# A helical minibinder at a periplasmic heavy metal sensor

The starting design was a 92-residue helical minibinder, set against a periplasmic heavy metal sensor from the Bacteroidota/Chlorobiota group.

Target: MKHTIFSLLIIFLISGHLFAQPGMNAQKRKEIKEMQLKYIINKLQLTNKEKNEFVPIYKNFTAEREKFFTEKHKTMRNFKQNSLNMSDQDLLNLADKFVNIDLQLAQLDKQYNEKFKKVLPPIKIILLYQAENEFKRELIKKMHHKQMKKMPPK

Starting design: MIDFDDLDDGSRAILESILELAIKAFDYWLYSDDDDDEAEEILEEALSAMMRVKRALKSGNPNSFREVAELVNMAKRAVEYLFFNSFSSRRR

Backbone model:
Amino acid sequence: MKHTIFSLLIIFLISGHLFAQPGMNAQKRKEIKEMQLKYIINKLQLTNKEKNEFVPIYKNFTAEREKFFTEKHKTMRNFKQNSLNMSDQDLLNLADKFVNIDLQLAQLDKQYNEKFKKVLPPIKIILLYQAENEFKRELIKKMHHKQMKKMPPK
Amino acid sequence: MIDFDDLDDGSRAILESILELAIKAFDYWLYSDDDDDEAEEILEEALSAMMRVKRALKSGNPNSFREVAELVNMAKRAVEYLFFNSFSSRRR
Repeated sequence: MKHTIFSLLIIFLISGHLFAQPGMNAQKRKEIKEMQLKYIINKLQLTNKEKNEFVPIYKNFTAEREKFFTEKHKTMRNFKQNSLNMSDQDLLNLADKFVNIDLQLAQLDKQYNEKFKKVLPPIKIILLYQAENEFKRELIKKMHHKQMKKMPPK
Repeated sequence: MIDFDDLDDGSRAILESILELAIKAFDYWLYSDDDDDEAEEILEEALSAMMRVKRALKSGNPNSFREVAELVNMAKRAVEYLFFNSFSSRRR
């Protein structure tokens, strides 16, 4: 295997600053959360009143959601690393854990949907959920584009 | 930015499918620990596959279909490994 995808991907990301500084991924994740919030505010055309009421709620929502996603992905990683040594009971407990995390995420979504109703017009709640999905797609498209060109045309 | 609008419907559908794989890898990476090298490597693999698939589809070369299928399958296996879809691999 002469040209692994891992080598090409590492070269593109290293041109940024990924491996040069400790904690760079944590900083990137923080910047991505800030970009997402700015994207949503602009896409929904939030008024100043809406922004002032929505932003604290949304920040709390994403902070709580992050805890469950982090637990879920840590659980996935632990299974992949230890699966050959897991008993049937360990596997049953793990299955319960995955289902319970997904239930907690759905319950969190329902809780914050009620909070968004208090501060946003109904149409902007729908646009919020669409904008979250759109942000990820647009970020991924732009991330790869910028690394390929290094000098963005825009 | 990978522009999907200048492709035919079949090519656009293929790019959409590999974009969805990249989104899954991105979500996993976003919530992974800093020492999870697999999360980062698989995200980078999905992004590279997406770029190579688009390039192959735009080339018009009849042989590109095999390359596209191999790239999509490779990215699919890598991302499925992150999300439990590779239970058979735990017995190797």

The binder's first helix laid Leu19, Ile23 and Phe26 against the target around Ile140, while its Tyr28 and Tyr31 reached target His73. An acidic loop followed, facing target Arg29 and Arg77. All structures and effects on binding described here were computed, and none was tested by experiment.

## The first helix and its neighbors

The first trial put glycine in place of Ala22, which grazed target Ile140. This binder was predicted to underperform the starting design. Glycine still grazed Ile140, but the pose shifted and the binder's Met1 lost its backbone hydrogen bond to target His145. Glycine's flexibility may have loosened the helix here.

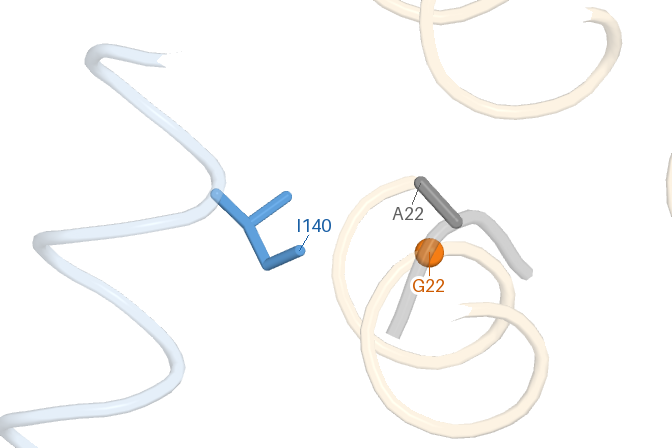
Glycine in place of Ala22 near target Ile140, with the old side chain gray, the new one orange and target residues blue. These views use one predicted model apiece and draw its polar contacts as dashes; a bond that most other predictions lack is treated as absent in the text.

Next came valine in place of Ile42, which had no steady target contact, and phenylalanine in place of Tyr81, which rested on target Lys80. Affinity was estimated to be close to that of the starting design. The pose shifted, but Val42 stayed off the target and Phe81 still met Lys80, suggesting that the hydroxyl was dispensable.

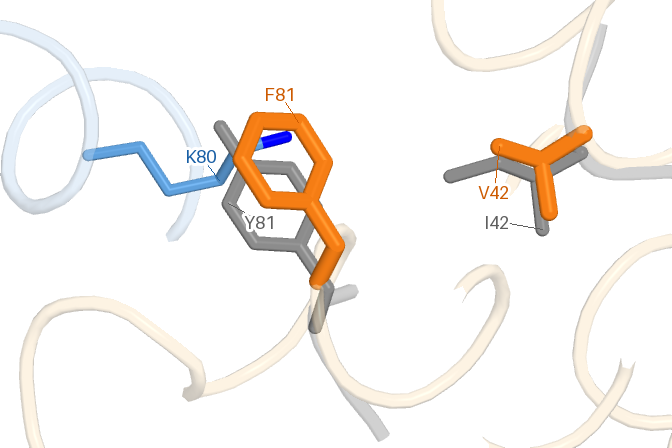
Phenylalanine in place of Tyr81 and valine in place of Ile42, with target Lys80.

Arginine in place of Glu45 reversed a charge that had no lasting partner on the target. Predicted binding held steady. Arginine found no partner either, which probably explained the indifference.

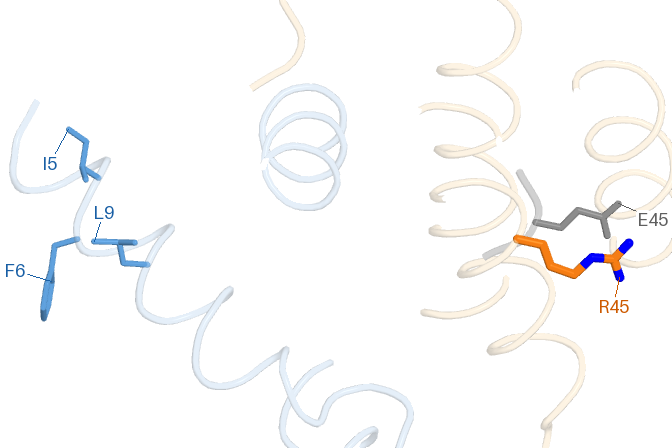
Arginine in place of Glu45, with target Ile5, Phe6 and Leu9.

Histidine in place of Tyr31 altered a ring lying against target Glu66, Phe69 and His73. The computed engagement of the target was essentially unchanged. Histidine kept Phe69, let go of His73 and hydrogen-bonded to Glu66, perhaps an even exchange. None of the mutations up to this point was kept.

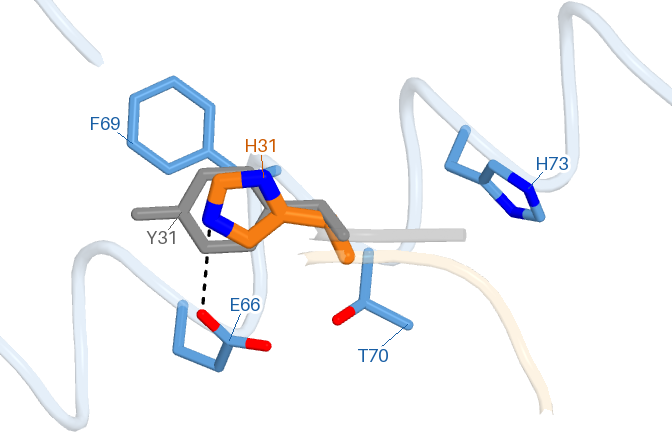
Histidine in place of Tyr31, with target Glu66, Phe69, Thr70 and His73.

Tyrosine in place of Asp27 removed a salt bridge partner of target Lys136. The predicted verdict was improved binding, and this became the best design so far. Tyr27 lay against Lys136, and in a shifted pose the binder's Ile23 also reached that lysine while its Phe26 gained target Met143. Lysine's long hydrocarbon stem can support a ring, and that packing may have outweighed the lost charge pair.

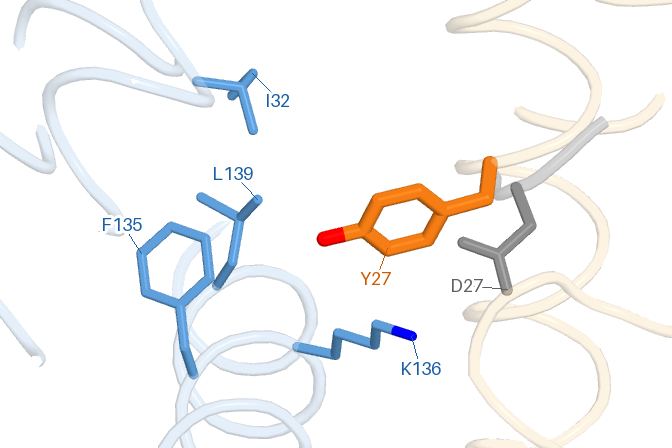
Tyrosine in place of Asp27, with target Ile32, Phe135, Lys136 and Leu139.

## The target helix from Arg137 to Met148

The next trial combined glycine in place of Leu19, which touched target Arg137, Ile140 and Lys141, with histidine in place of Lys54, which had no steady contact. This binder was predicted to outbind the best design so far, and both mutations were carried forward. Gly19 only brushed Ile140, but the binder's Ala22 now settled against it. His54 hydrogen-bonded to target His144 and packed against both it and Met148. That new anchor was a plausible source of the gain, although neither mutation was tried alone.

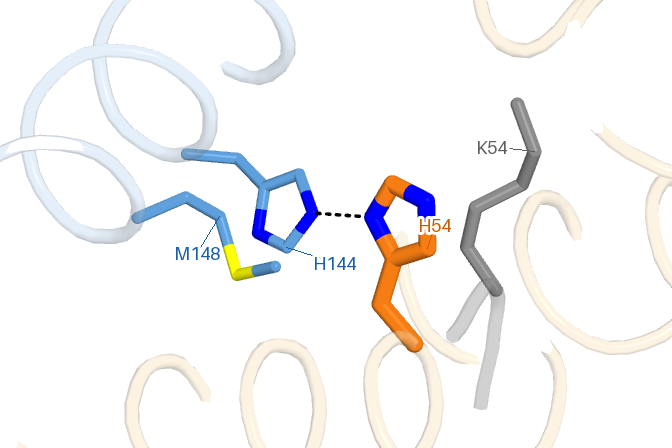
Histidine in place of Lys54, with target His144 and Met148.

## The acidic loop and the start of the second helix

Arginine in place of Asp35 changed a residue that formed a salt bridge with target Arg77. Affinity was estimated to be far lower than that of the best design so far. Arg35 held Arg77 only through a backbone hydrogen bond, and the binder's Phe26 lost target Ile140. Repulsion between the arginines was the likely cause.

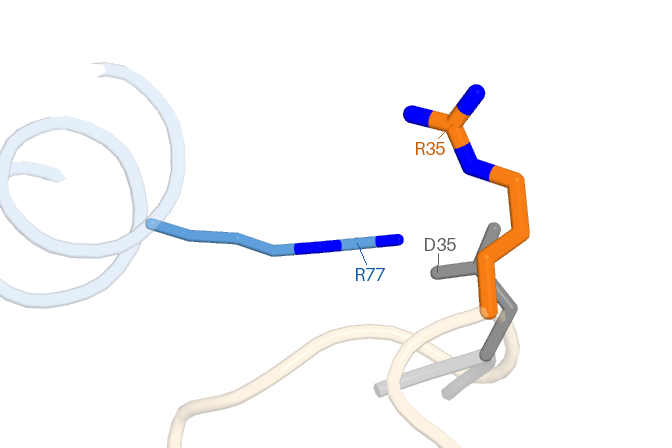
Arginine in place of Asp35, with target Arg77.

Lysine in place of Glu38 reversed the charge that paired with target Lys80. Predicted binding fell sharply. Lys38 made no steady contact, consistent with a basic stretch of the target that favored acidic partners.

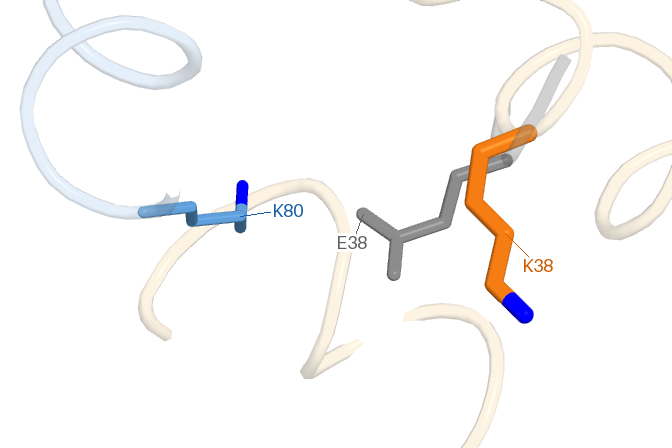
Lysine in place of Glu38, with target Lys80.

## Packing against Ile140, Met76 and Met151

Isoleucine in place of Ala22 enlarged a side chain that by now sat against target Ile140. The computed outcome was a large loss of engagement. Ile22 still touched Ile140, but the binder's Phe26 lost that residue and its Ile23 lost target Arg137. The branched side chain probably crowded its neighbors. Since glycine had also fared worse, alanine appeared to be the size that fitted.

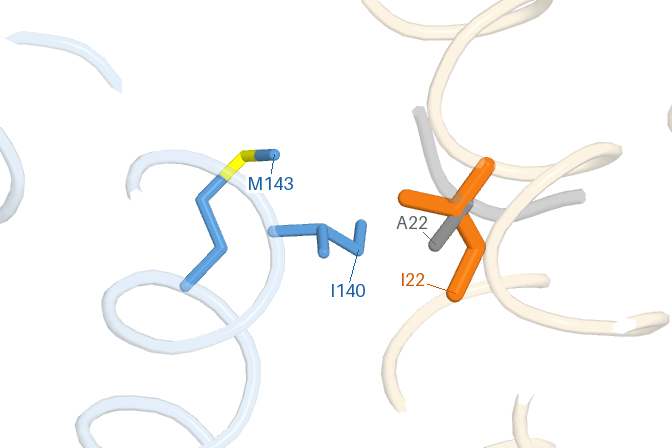
Isoleucine in place of Ala22, with target Ile140 and Met143.

Aspartate in place of Tyr28, which lay on target His73 and Met76, was paired with glycine in place of Glu38, the partner of target Lys80. The modeled verdict was much worse binding. No reliable pose emerged, so new contacts could not be read. Losing the ring, the salt bridge or both could have been responsible.

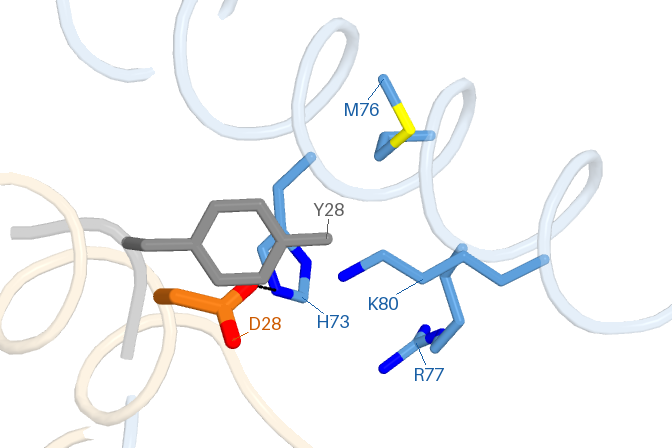
Aspartate in place of Tyr28, with target His73, Met76, Arg77 and Lys80.

Alanine in place of Met51 shortened a side chain touching target Met148 and Met151. This binder was predicted to outbind the best design so far and succeeded it. Ala51 sat against target Gln147 and Met151, and the binder's Arg55 left target Met148 and reached Lys154. The smaller residue may have let the second helix seat more comfortably.

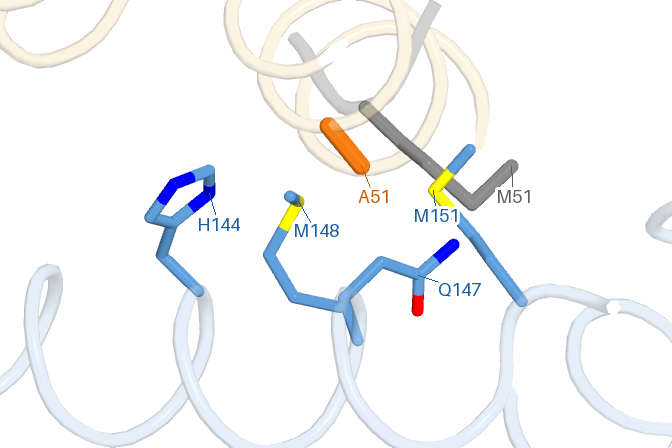
Alanine in place of Met51, with target His144, Gln147, Met148 and Met151.

## Around Arg77 and along the second helix

Serine in place of Asp36, which formed a salt bridge with target Arg77, came with glutamate in place of Leu43, which had no steady target contact. Affinity was estimated to be far below that of the best design so far. The complex could not be modeled with confidence. The lost salt bridge might have mattered, or the new charge might have disturbed the binder's own packing.

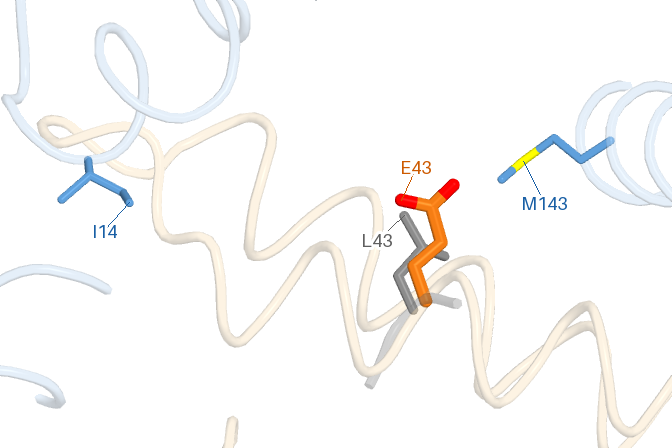
Glutamate in place of Leu43, with target Ile14 and Met143.

Valine in place of Ile23 trimmed a residue touching target Lys136, Arg137 and Ile140, while lysine in place of Tyr28 removed the ring from target His73 and Met76. Predicted binding was much lower. Val23 no longer reached Arg137, Lys28 of the binder merely skimmed His73, and its Glu20 lost a salt bridge to Arg137. Thinner packing at either site could have explained the drop.

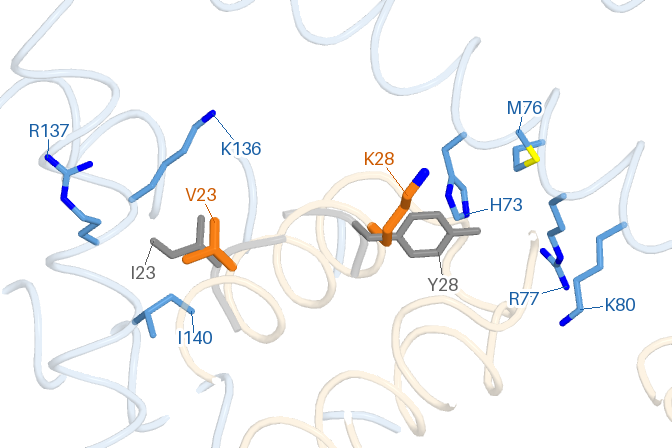
Valine in place of Ile23 and lysine in place of Tyr28, with target His73, Met76, Lys136, Arg137 and Ile140.

Glutamate in place of Asp33, by now another partner of target Arg77, was tried with alanine in place of Glu40, which lacked a steady contact. Computed engagement showed no real change, and the pair was not kept. Glu33 preserved the salt bridge and reached target Asn25 and Lys74, while Ala40 touched target Phe19 and Ala20. Retaining the charge may have counted for more than these additions.

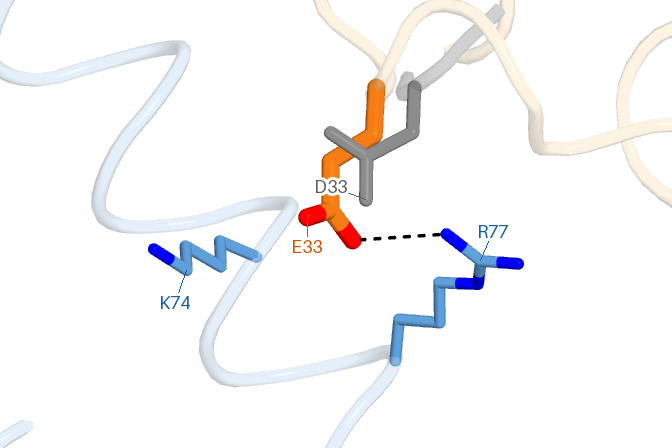
Glutamate in place of Asp33, with target Lys74 and Arg77.

Asparagine in place of Glu44 neutralized a residue with no regular target contact. The predicted verdict was steady binding, and the best design so far stood. Asn44 likewise stayed clear of the target, so its charge probably mattered little.

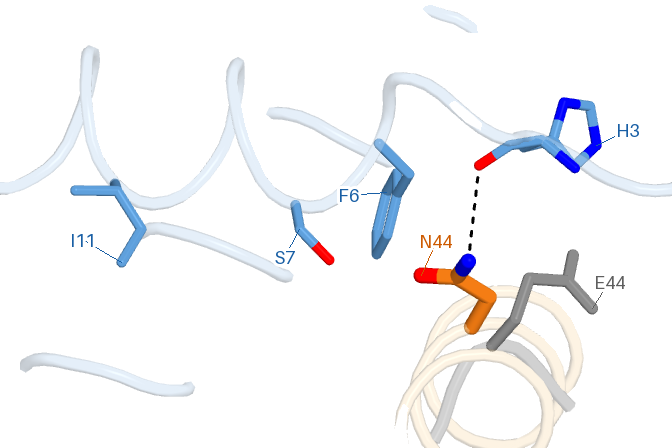
Asparagine in place of Glu44, with target His3, Phe6, Ser7 and Ile11.

## The interface as a whole

The best design overall carried glycine in place of Leu19, tyrosine in place of Asp27, alanine in place of Met51 and histidine in place of Lys54. It had a confidently modeled interface and was predicted to bind far better than the start.

Final design: MIDFDDLDDGSRAILESIGELAIKAFYYWLYSDDDDDEAEEILEEALSAMARVHRALKSGNPNSFREVAELVNMAKRAVEYLFFNSFSSRRR

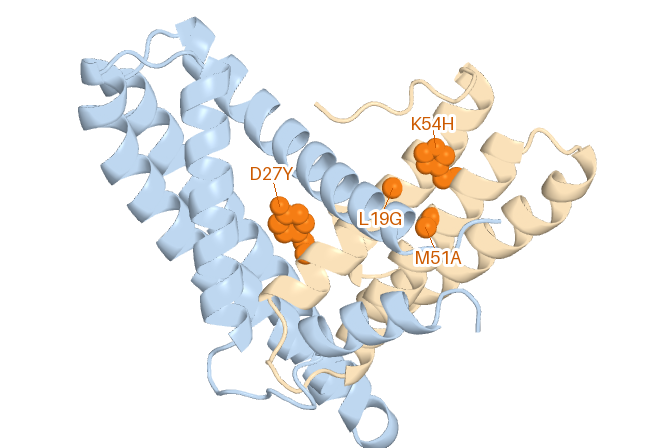
The final complex, with the target pale blue, the binder pale orange and side chains that differ from the start as orange spheres.

The predictions favored a closely fitted first helix on the binder: alanine at 22 and isoleucine at 23 against target Ile140, phenylalanine at 26 beside target Leu139 and Met143, and tyrosine at 27 along target Lys136. Tyrosine at 28 covered target His73 and Met76, although it was only ever replaced alongside another mutation. On the second helix, the models preferred a small residue at 51 and, in company with glycine at 19, a histidine at 54 facing target His144.

They also favored acidic side chains opposite target Arg77 and Lys80, most clearly at binder positions 35 and 38. The changes they argued against were positive charge at those positions, glycine or a bulky residue at 22 and, less certainly, loss of the ring at 28 or the acid at 36.